Student: The target is the YolD-like protein, with this sequence: MSTAIPKPPKKKGASKKGPRPCMDEFEQQEAAELIQLAVQDNTELVFTVYRKYKEPDIIQGKIVKLEQQMGRIVVSEDPNTIHKIQFMDILKIETPS

The starting design is an 82-residue minibinder: SKEERRFRLKQIAFYIKVLLLEMENNPMSLEEFISSLERYSDDPFVREFLKKLRKRKAEGQGLVSKKNIRELKEVLREVESQ

A model of the two together, with the target as the first chain:
């Protein structure tokens, strides 16, 4: 008889909801290096961008400008589609496959 | 909250890493450098660094120096060590 119903775990305190997801130190360094190379080579990157109440946005494009004073990166998906991505919202940066 | 502060520190750290890499390839005016850091002055190490930079700007420094870059790397270490 291996069909014992798993009982729900006891709750000893309120469940801890972690903060919104973010990059760790290693991921941040890799992301920064990818940004540097993409700006130098004018190549595309894929940005995974946090959205508070829905799934993250996936944006692929070329970096137009680093607006450091505004804490954001301007990415062109195509000549008519410009995204302004807050540094705080970036979850992942990777090269297109 | 403590979790919000931890998140903020990670965002500040990422920003500083991007700034450091950008500056390795492109000279930056000290005024632009100061402006880039001002939105993170809620962090005490960034705030103290900004005070030093403003003094050096007032004393006539126009461009970011190698010393400024080394000092920013030290700020990054403090932010990450929280």
């Amino acid at each position: 008889m291996s069909t014992a119903i798993p009982k729900p775990p006891k709750k000893k305190g309120a469940s801890k909801k972690g903060p919104r997801p973010c990059m760790d130190e290693f991921e941040q360094q890799e992301a920064a290096e990818l940004i540097q190379l993409a700006v130098q080579d004018n190549t595309e990157l894929v940005f995974t961008v946090y959205r508070k109440y829905k799934e993250p946005d996936i944006i692929q494009g070329k970096i137009v400008k680093l607006e450091q004073q505004m804490g954001r990166i301007v990415v062109s998906e195509d000549p008519n589609t410009i995204h302004k991505i807050q540094f705080m919202d970036i979850l992942k940066i990777e090269t297109p496959s | 909250s403590k979790e919000e502060r931890r998140f903020r520190l990670k965002q500040i750290a990422f920003y500083i890493k991007v700034l450091l890499l950008e500056m390795e390839n492109n000279p930056m005016s000290l005024e632009e450098f100061i402006s880039s850091l001002e939105r993170y002055s809620d962090d005490p190490f960034v705030r103290e660094f900004l005070k030093k930079l403003r003094k050096r700007k007032a004393e006539g420094q126009g461009l970011v120096s190698k010393k400024n870059i080394r000092e920013l790397k030290e700020v990054l270490r403090e932010v990450e060590s929280q």

How does it sit on the target?

Tutor: Every structure and outcome here is a prediction from modelled complexes, not a measurement. The binder leads with its first helix. Phe7 lies against target Arg20 and Cys22, Lys10 against target Cys22, and Gln11 against target Met88. Phe14, Lys17, Val18 and Leu21 follow the target helix that includes Glu25 through Gln36, while Tyr15 and Glu22 hydrogen-bond to target Gln68. Further along the binder, Ser35 meets target Gln69, Arg39 meets target Met70, and Glu80 sits near the like charge of target Glu25.

Student: Each round edits the parent, the best binder so far. Does Gln11Trp improve binding, or is it a liability?

Tutor: It's a predicted liability, so the parent stays. Gln11 rests against target Met88 and hydrogen-bonds to its backbone. An indole may be too bulky to replace that amide, but the variant has no reliable placement to confirm this.

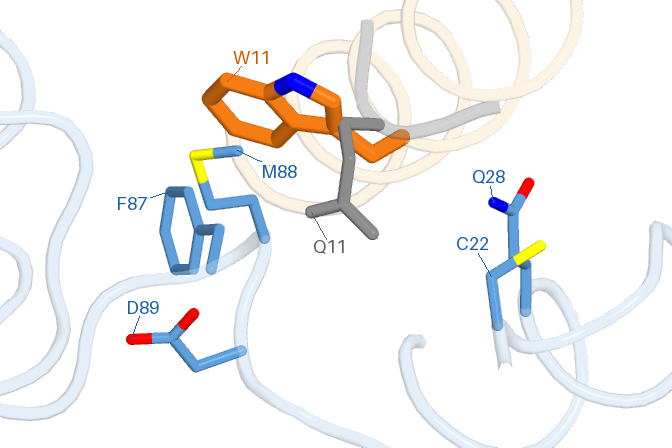
Gln11Trp, with the old side chain gray, the new one orange, and target residues including Phe87 and Met88 blue. Throughout, dashed lines are the polar contacts of just the one model drawn; the text goes by what most predictions agree on, which may be fewer bonds.

Student: Would Lys17Tyr strengthen how the binder grips the target?

Tutor: No, the predicted grip is far weaker, and the edit is dropped. Binder Lys17 hydrogen-bonds to target Gln28 and the backbone of target Glu25. A rigid ring probably cannot reach these partners as a flexible amine does, though the variant's position is uncertain.

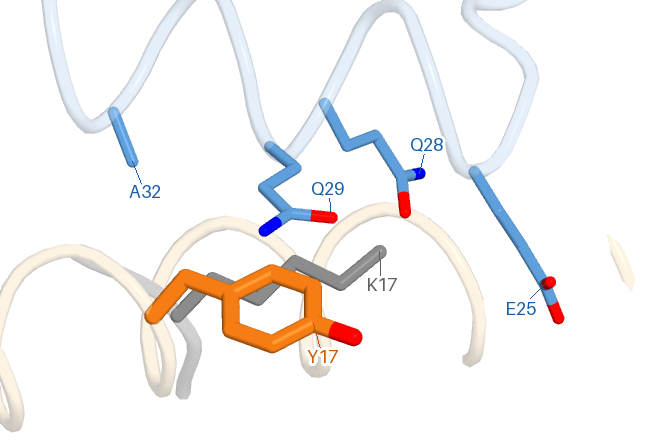
Lys17Tyr beside target Glu25, Gln28, Gln29 and Ala32.

Student: Explain what Asn25Tyr does to binding.

Tutor: It leaves predicted binding about unchanged and isn't kept. Asn25, late in the first helix, only grazes target Gln36 and Gln40, whereas tyrosine lies against both. Phe14 also reaches target Phe87, and Arg39 bonds to the backbone of target Gln69. Extra contact need not make a better design.

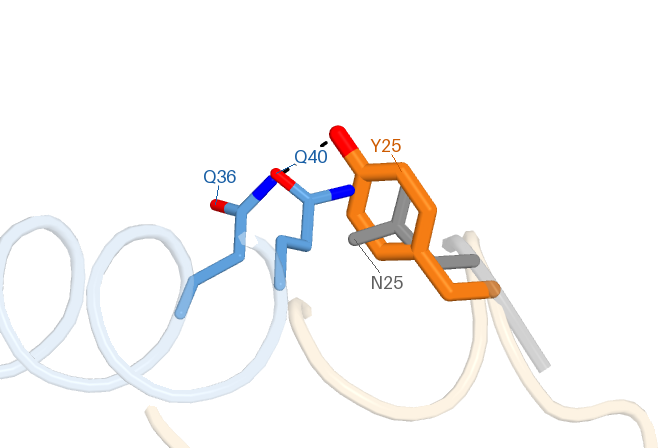
Asn25Tyr beside target Gln36 and Gln40.

Student: Is Phe7Leu/Phe14Val an improvement or a liability?

Tutor: A large predicted liability, so neither edit stays. In the parent, Phe7 covers target Arg20 and Cys22, and Phe14 nestles among target Met23, Gln28, Ala31 and Ala32. The variant finds no dependable fit. Smaller aliphatic side chains probably fill these sites poorly, but we can't divide the blame.

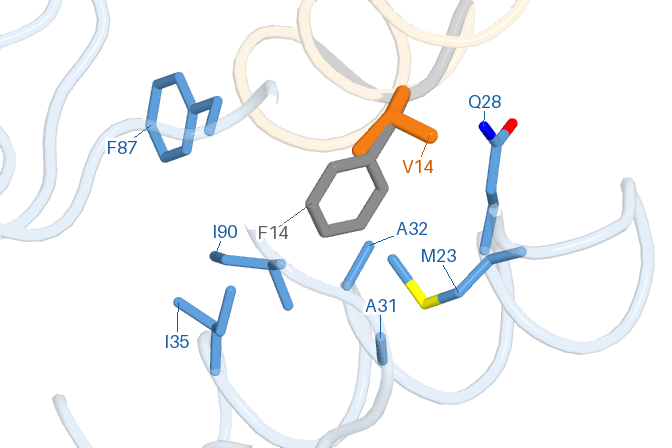
Phe14Val laid onto the parent's pose, near target Met23, Gln28, Ala31 and Ala32.

Student: Would Glu3Ala/Phe7Glu strengthen the grip?

Tutor: No, it is expected to weaken it greatly, and the parent stands. Glu3 only brushes the target loop around Pro19, while Phe7 leans on target Arg20 and Cys22. Trading that ring for a charge seems the likelier cause, but the edits are untested separately and the resulting complex is uncertain.

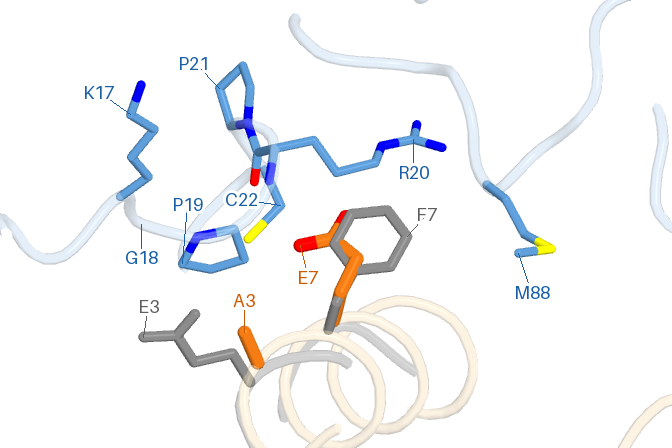
Glu3Ala/Phe7Glu laid onto the parent's pose, near target Lys17 through Cys22 and Met88.

Student: What does Met23Ala do to binding?

Tutor: It greatly enhances predicted binding and gives us a new parent. Binder position 23 is in the first helix, yet neither side chain keeps contact with the target. Elsewhere, Phe14 gains target Phe87, but it also does so with Asn25Tyr, to no benefit. The contacts don't explain the gain; perhaps small, helix-friendly alanine lets the binder's fold settle better.

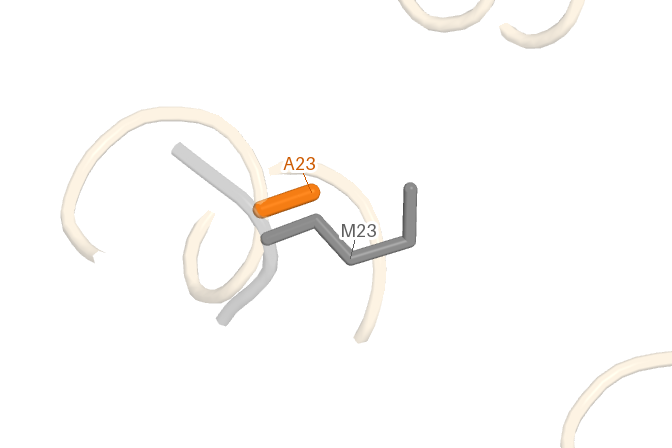
Met23Ala on the binder, with no target residue close enough to draw.

Student: Does Ser35Tyr help binding or hurt it?

Tutor: It hurts in the prediction, so serine stays. From the second helix, Ser35 touches and hydrogen-bonds to target Gln69 in this parent. Tyrosine keeps the touch but loses the bond, presumably because its hydroxyl sits too far out.

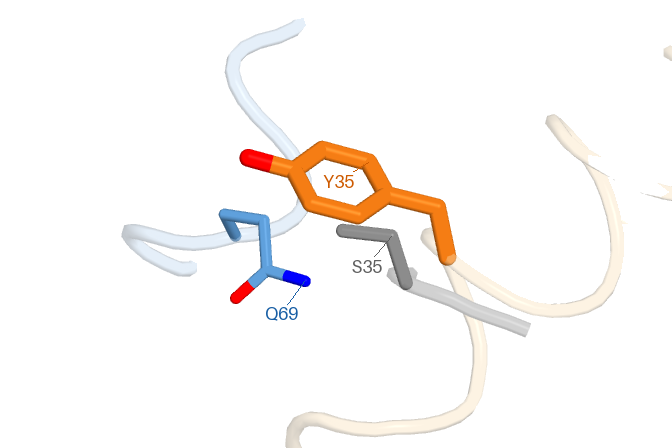
Ser35Tyr beside target Gln69.

Student: Would Ala13Gly/Leu21Pro tighten the hold?

Tutor: No, the modelled hold is much weaker, and both are discarded. Position 13 skims target Gln28 either way. Leu21 spans target Ala32, Glu33 and Gln36, while proline retains only the last. Other contacts shift, with Phe14 losing target Phe87 and Glu22 losing its bond to target Gln68. Glycine and proline both tend to destabilize helices, so either could contribute.

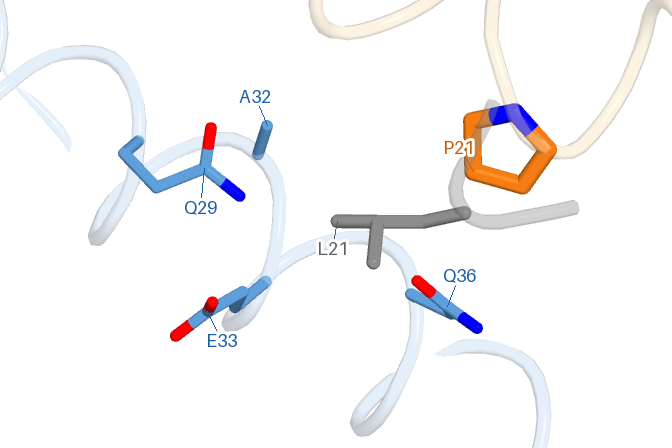
Leu21Pro beside target Gln29, Ala32, Glu33 and Gln36.

Student: Explain the effect of Lys10Arg/Tyr40Ala.

Tutor: Computed binding is about the same, so the parent is retained. Arginine, also long and positive, preserves Lys10's contacts with target Cys22 and Gln28. In a binder loop, Tyr40 hardly reaches target Gly71 and Phe87, while alanine meets target Met88. Gln11 gains bonds to the target backbone and binder Lys17 loses one, so the changes may cancel.

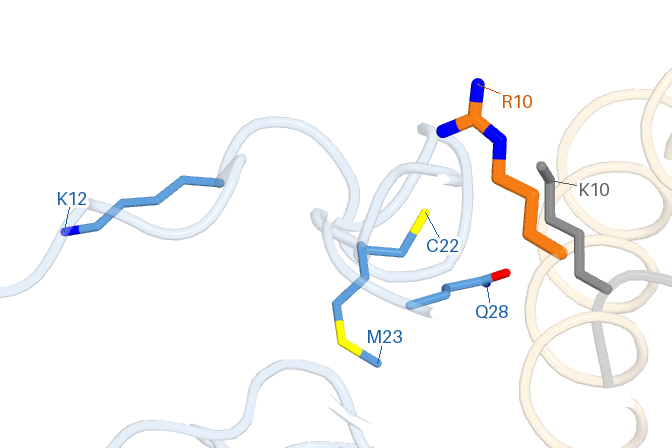
Lys10Arg near target Lys12, Cys22, Met23 and Gln28.

Student: Does Phe7Arg/Glu22Asn improve binding, or is it a liability?

Tutor: It's predicted to be a severe liability and isn't carried forward. Arg7 still lies against target Arg20 and Cys22, but now puts two positive charges together. Asn22 gives up Glu22's contact with target Leu66 and its bond to target Gln68. Repulsion is a plausible cause, though neither edit is isolated.

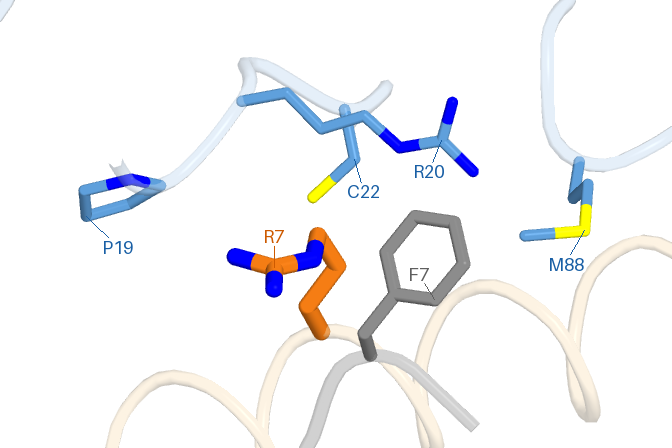
Phe7Arg near target Pro19, Arg20, Cys22 and Met88.

Student: Would Tyr15Phe/Glu22Ser strengthen the grip?

Tutor: Yes, predicted binding strengthens, and this becomes the parent. Phe15 stays against target Gln68 and Phe87, without tyrosine's bond to the former's backbone. Ser22 leaves target Leu66 but still hydrogen-bonds to target Gln68. Those lost contacts seem dispensable, though we can't say which edit brings the gain.

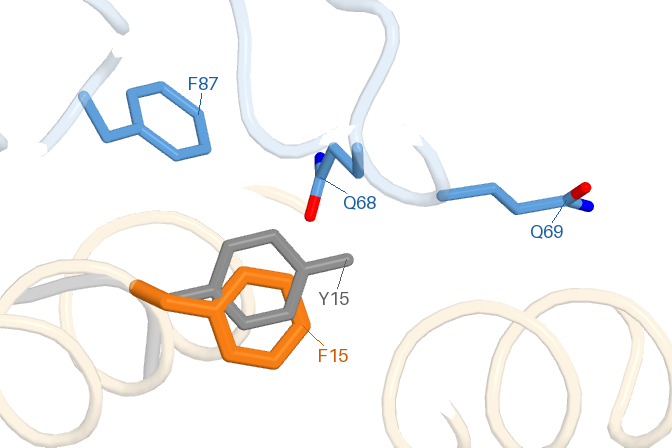
Tyr15Phe beside target Gln68, Gln69 and Phe87.

Student: What does Phe7Tyr do to binding?

Tutor: It sharply impairs predicted binding, so phenylalanine stays. Phe7 touches target Arg20, Cys22 and Met88, and tyrosine loses the cysteine. Only a hydroxyl is added, which suggests a site with little tolerance for extra length or polarity.

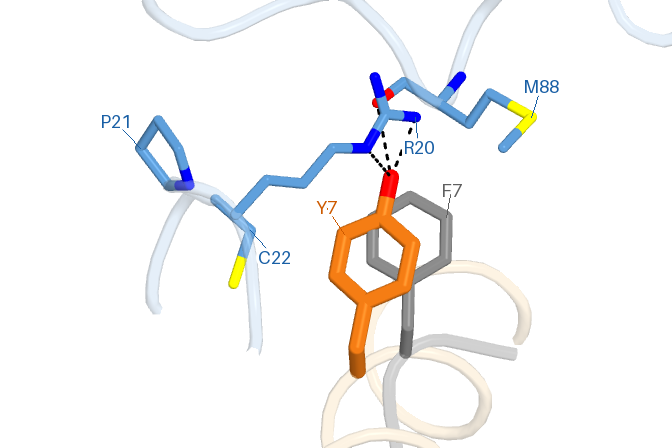
Phe7Tyr near target Arg20, Pro21, Cys22 and Met88.

Student: Is Phe15Asn/Lys17Leu a help or a liability?

Tutor: A major predicted liability, and the parent is unchanged. The pair removes the ring lying against target Gln68 and Phe87, along with the amine that bonds to target Glu25 and Gln28. No trustworthy complex emerges, and this round alone can't separate the two effects.

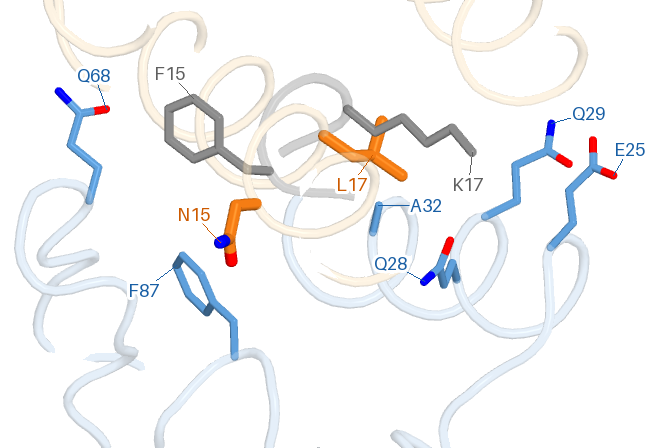
Phe15Asn/Lys17Leu near target Glu25, Gln28, Gln68 and Phe87.

Student: Would Phe15Glu give a firmer grip?

Tutor: Yes, the computed grip is firmer, and Glu15 joins the parent. It keeps contact with target Phe87 and lets go of target Gln68, while Arg39 gains target Gln69. So position 15 needs no ring. Glutamate's methylenes may supply enough packing while its charge stays in water, but the contacts don't settle the reason.

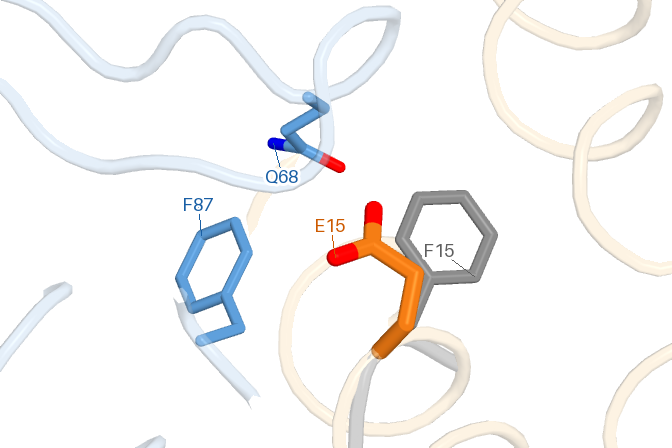
Phe15Glu beside target Gln68 and Phe87.

Student: Explain what Lys17Phe does.

Tutor: It badly impairs predicted binding and is set aside. Phenylalanine's side chain cannot make lysine's hydrogen bonds to target Glu25 and Gln28. As with tyrosine here, the binder can't be placed with confidence, so blaming those lost bonds is an inference.

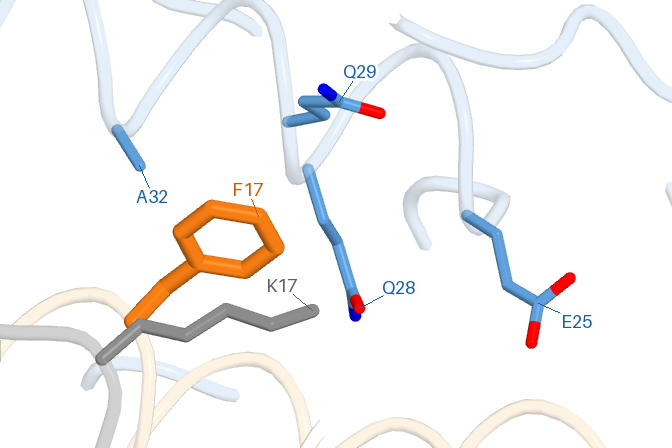
Lys17Phe beside target Glu25, Gln28, Gln29 and Ala32.

Student: Does Glu78Lys improve binding, or is it a liability?

Tutor: Neither; it's predicted to be roughly neutral and isn't adopted. Position 78, in the fourth helix, has no lasting target contact with either charge, which probably explains the indifference. A new backbone hydrogen bond between Glu15 and target Gln68 brings no evident benefit.

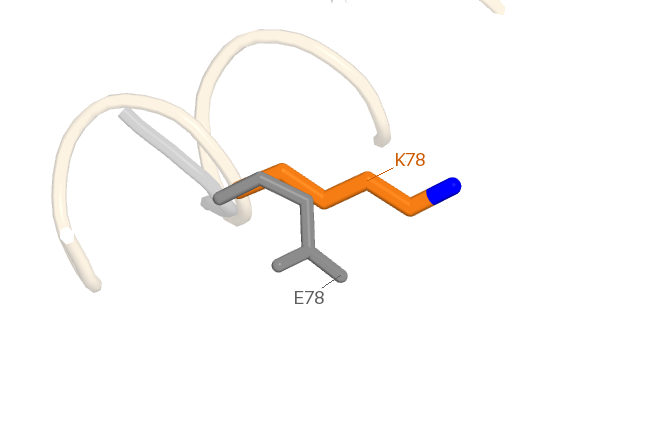
Glu78Lys, with no target residue near enough to draw.

Student: Would Lys17Leu strengthen the binder's hold?

Tutor: No, the predicted hold weakens, so lysine stays. Leucine rests on target Gln29 and Ala32 in place of bonding to target Glu25 and Gln28. Gln11 gains bonds to the target backbone, but Phe7 loses target Met88 and Phe14 loses target Phe87. The setback is milder than with either ring, yet nonpolar packing seems a poor substitute for lysine's bonds.

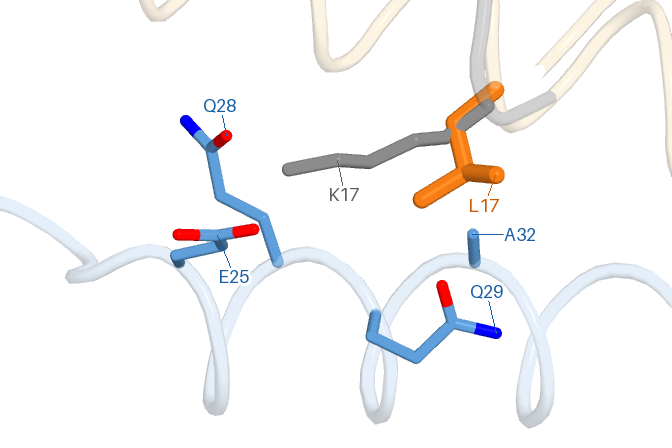
Lys17Leu beside target Glu25, Gln28, Gln29 and Ala32.

Student: Which design is best overall?

Tutor: The one carrying Tyr15Glu/Glu22Ser/Met23Ala relative to the start. It is predicted to bind far better, with a confidently modelled interface: SKEERRFRLKQIAFEIKVLLLSAENNPMSLEEFISSLERYSDDPFVREFLKKLRKRKAEGQGLVSKKNIRELKEVLREVESQ

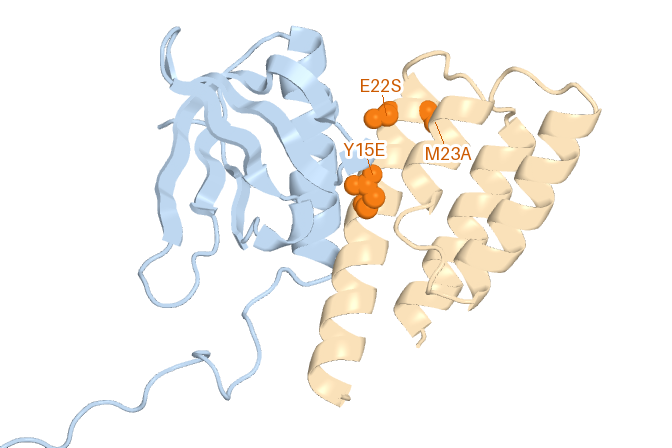
The whole final complex, with the target pale blue, the binder pale orange, and side chains that differ from the start as orange spheres.

Student: So what does this target want from a binder?

Tutor: The predictions favor an intact first helix with phenylalanine at position 7, against target Arg20, Cys22 and Met88, and lysine at 17, bonding to target Gln28 and the backbone of target Glu25. Single edits support both. Phe14, Val18 and Leu21 form a hydrophobic face around target Ala32, though the evidence there is only contacts and, for 14 and 21, paired edits.

They also favor alanine over methionine at binder position 23, off the interface, and glutamate at 15, beside target Phe87. Serine suits 35 better than tyrosine does, and serine at 22 is favored as part of a pair.

They argue against a hydroxyl on Phe7, rings or leucine at 17, and tryptophan at 11. Less certainly, since the edits come paired, they disfavor charges at 7, smaller side chains at 7 and 14, and glycine or proline within the binding helix.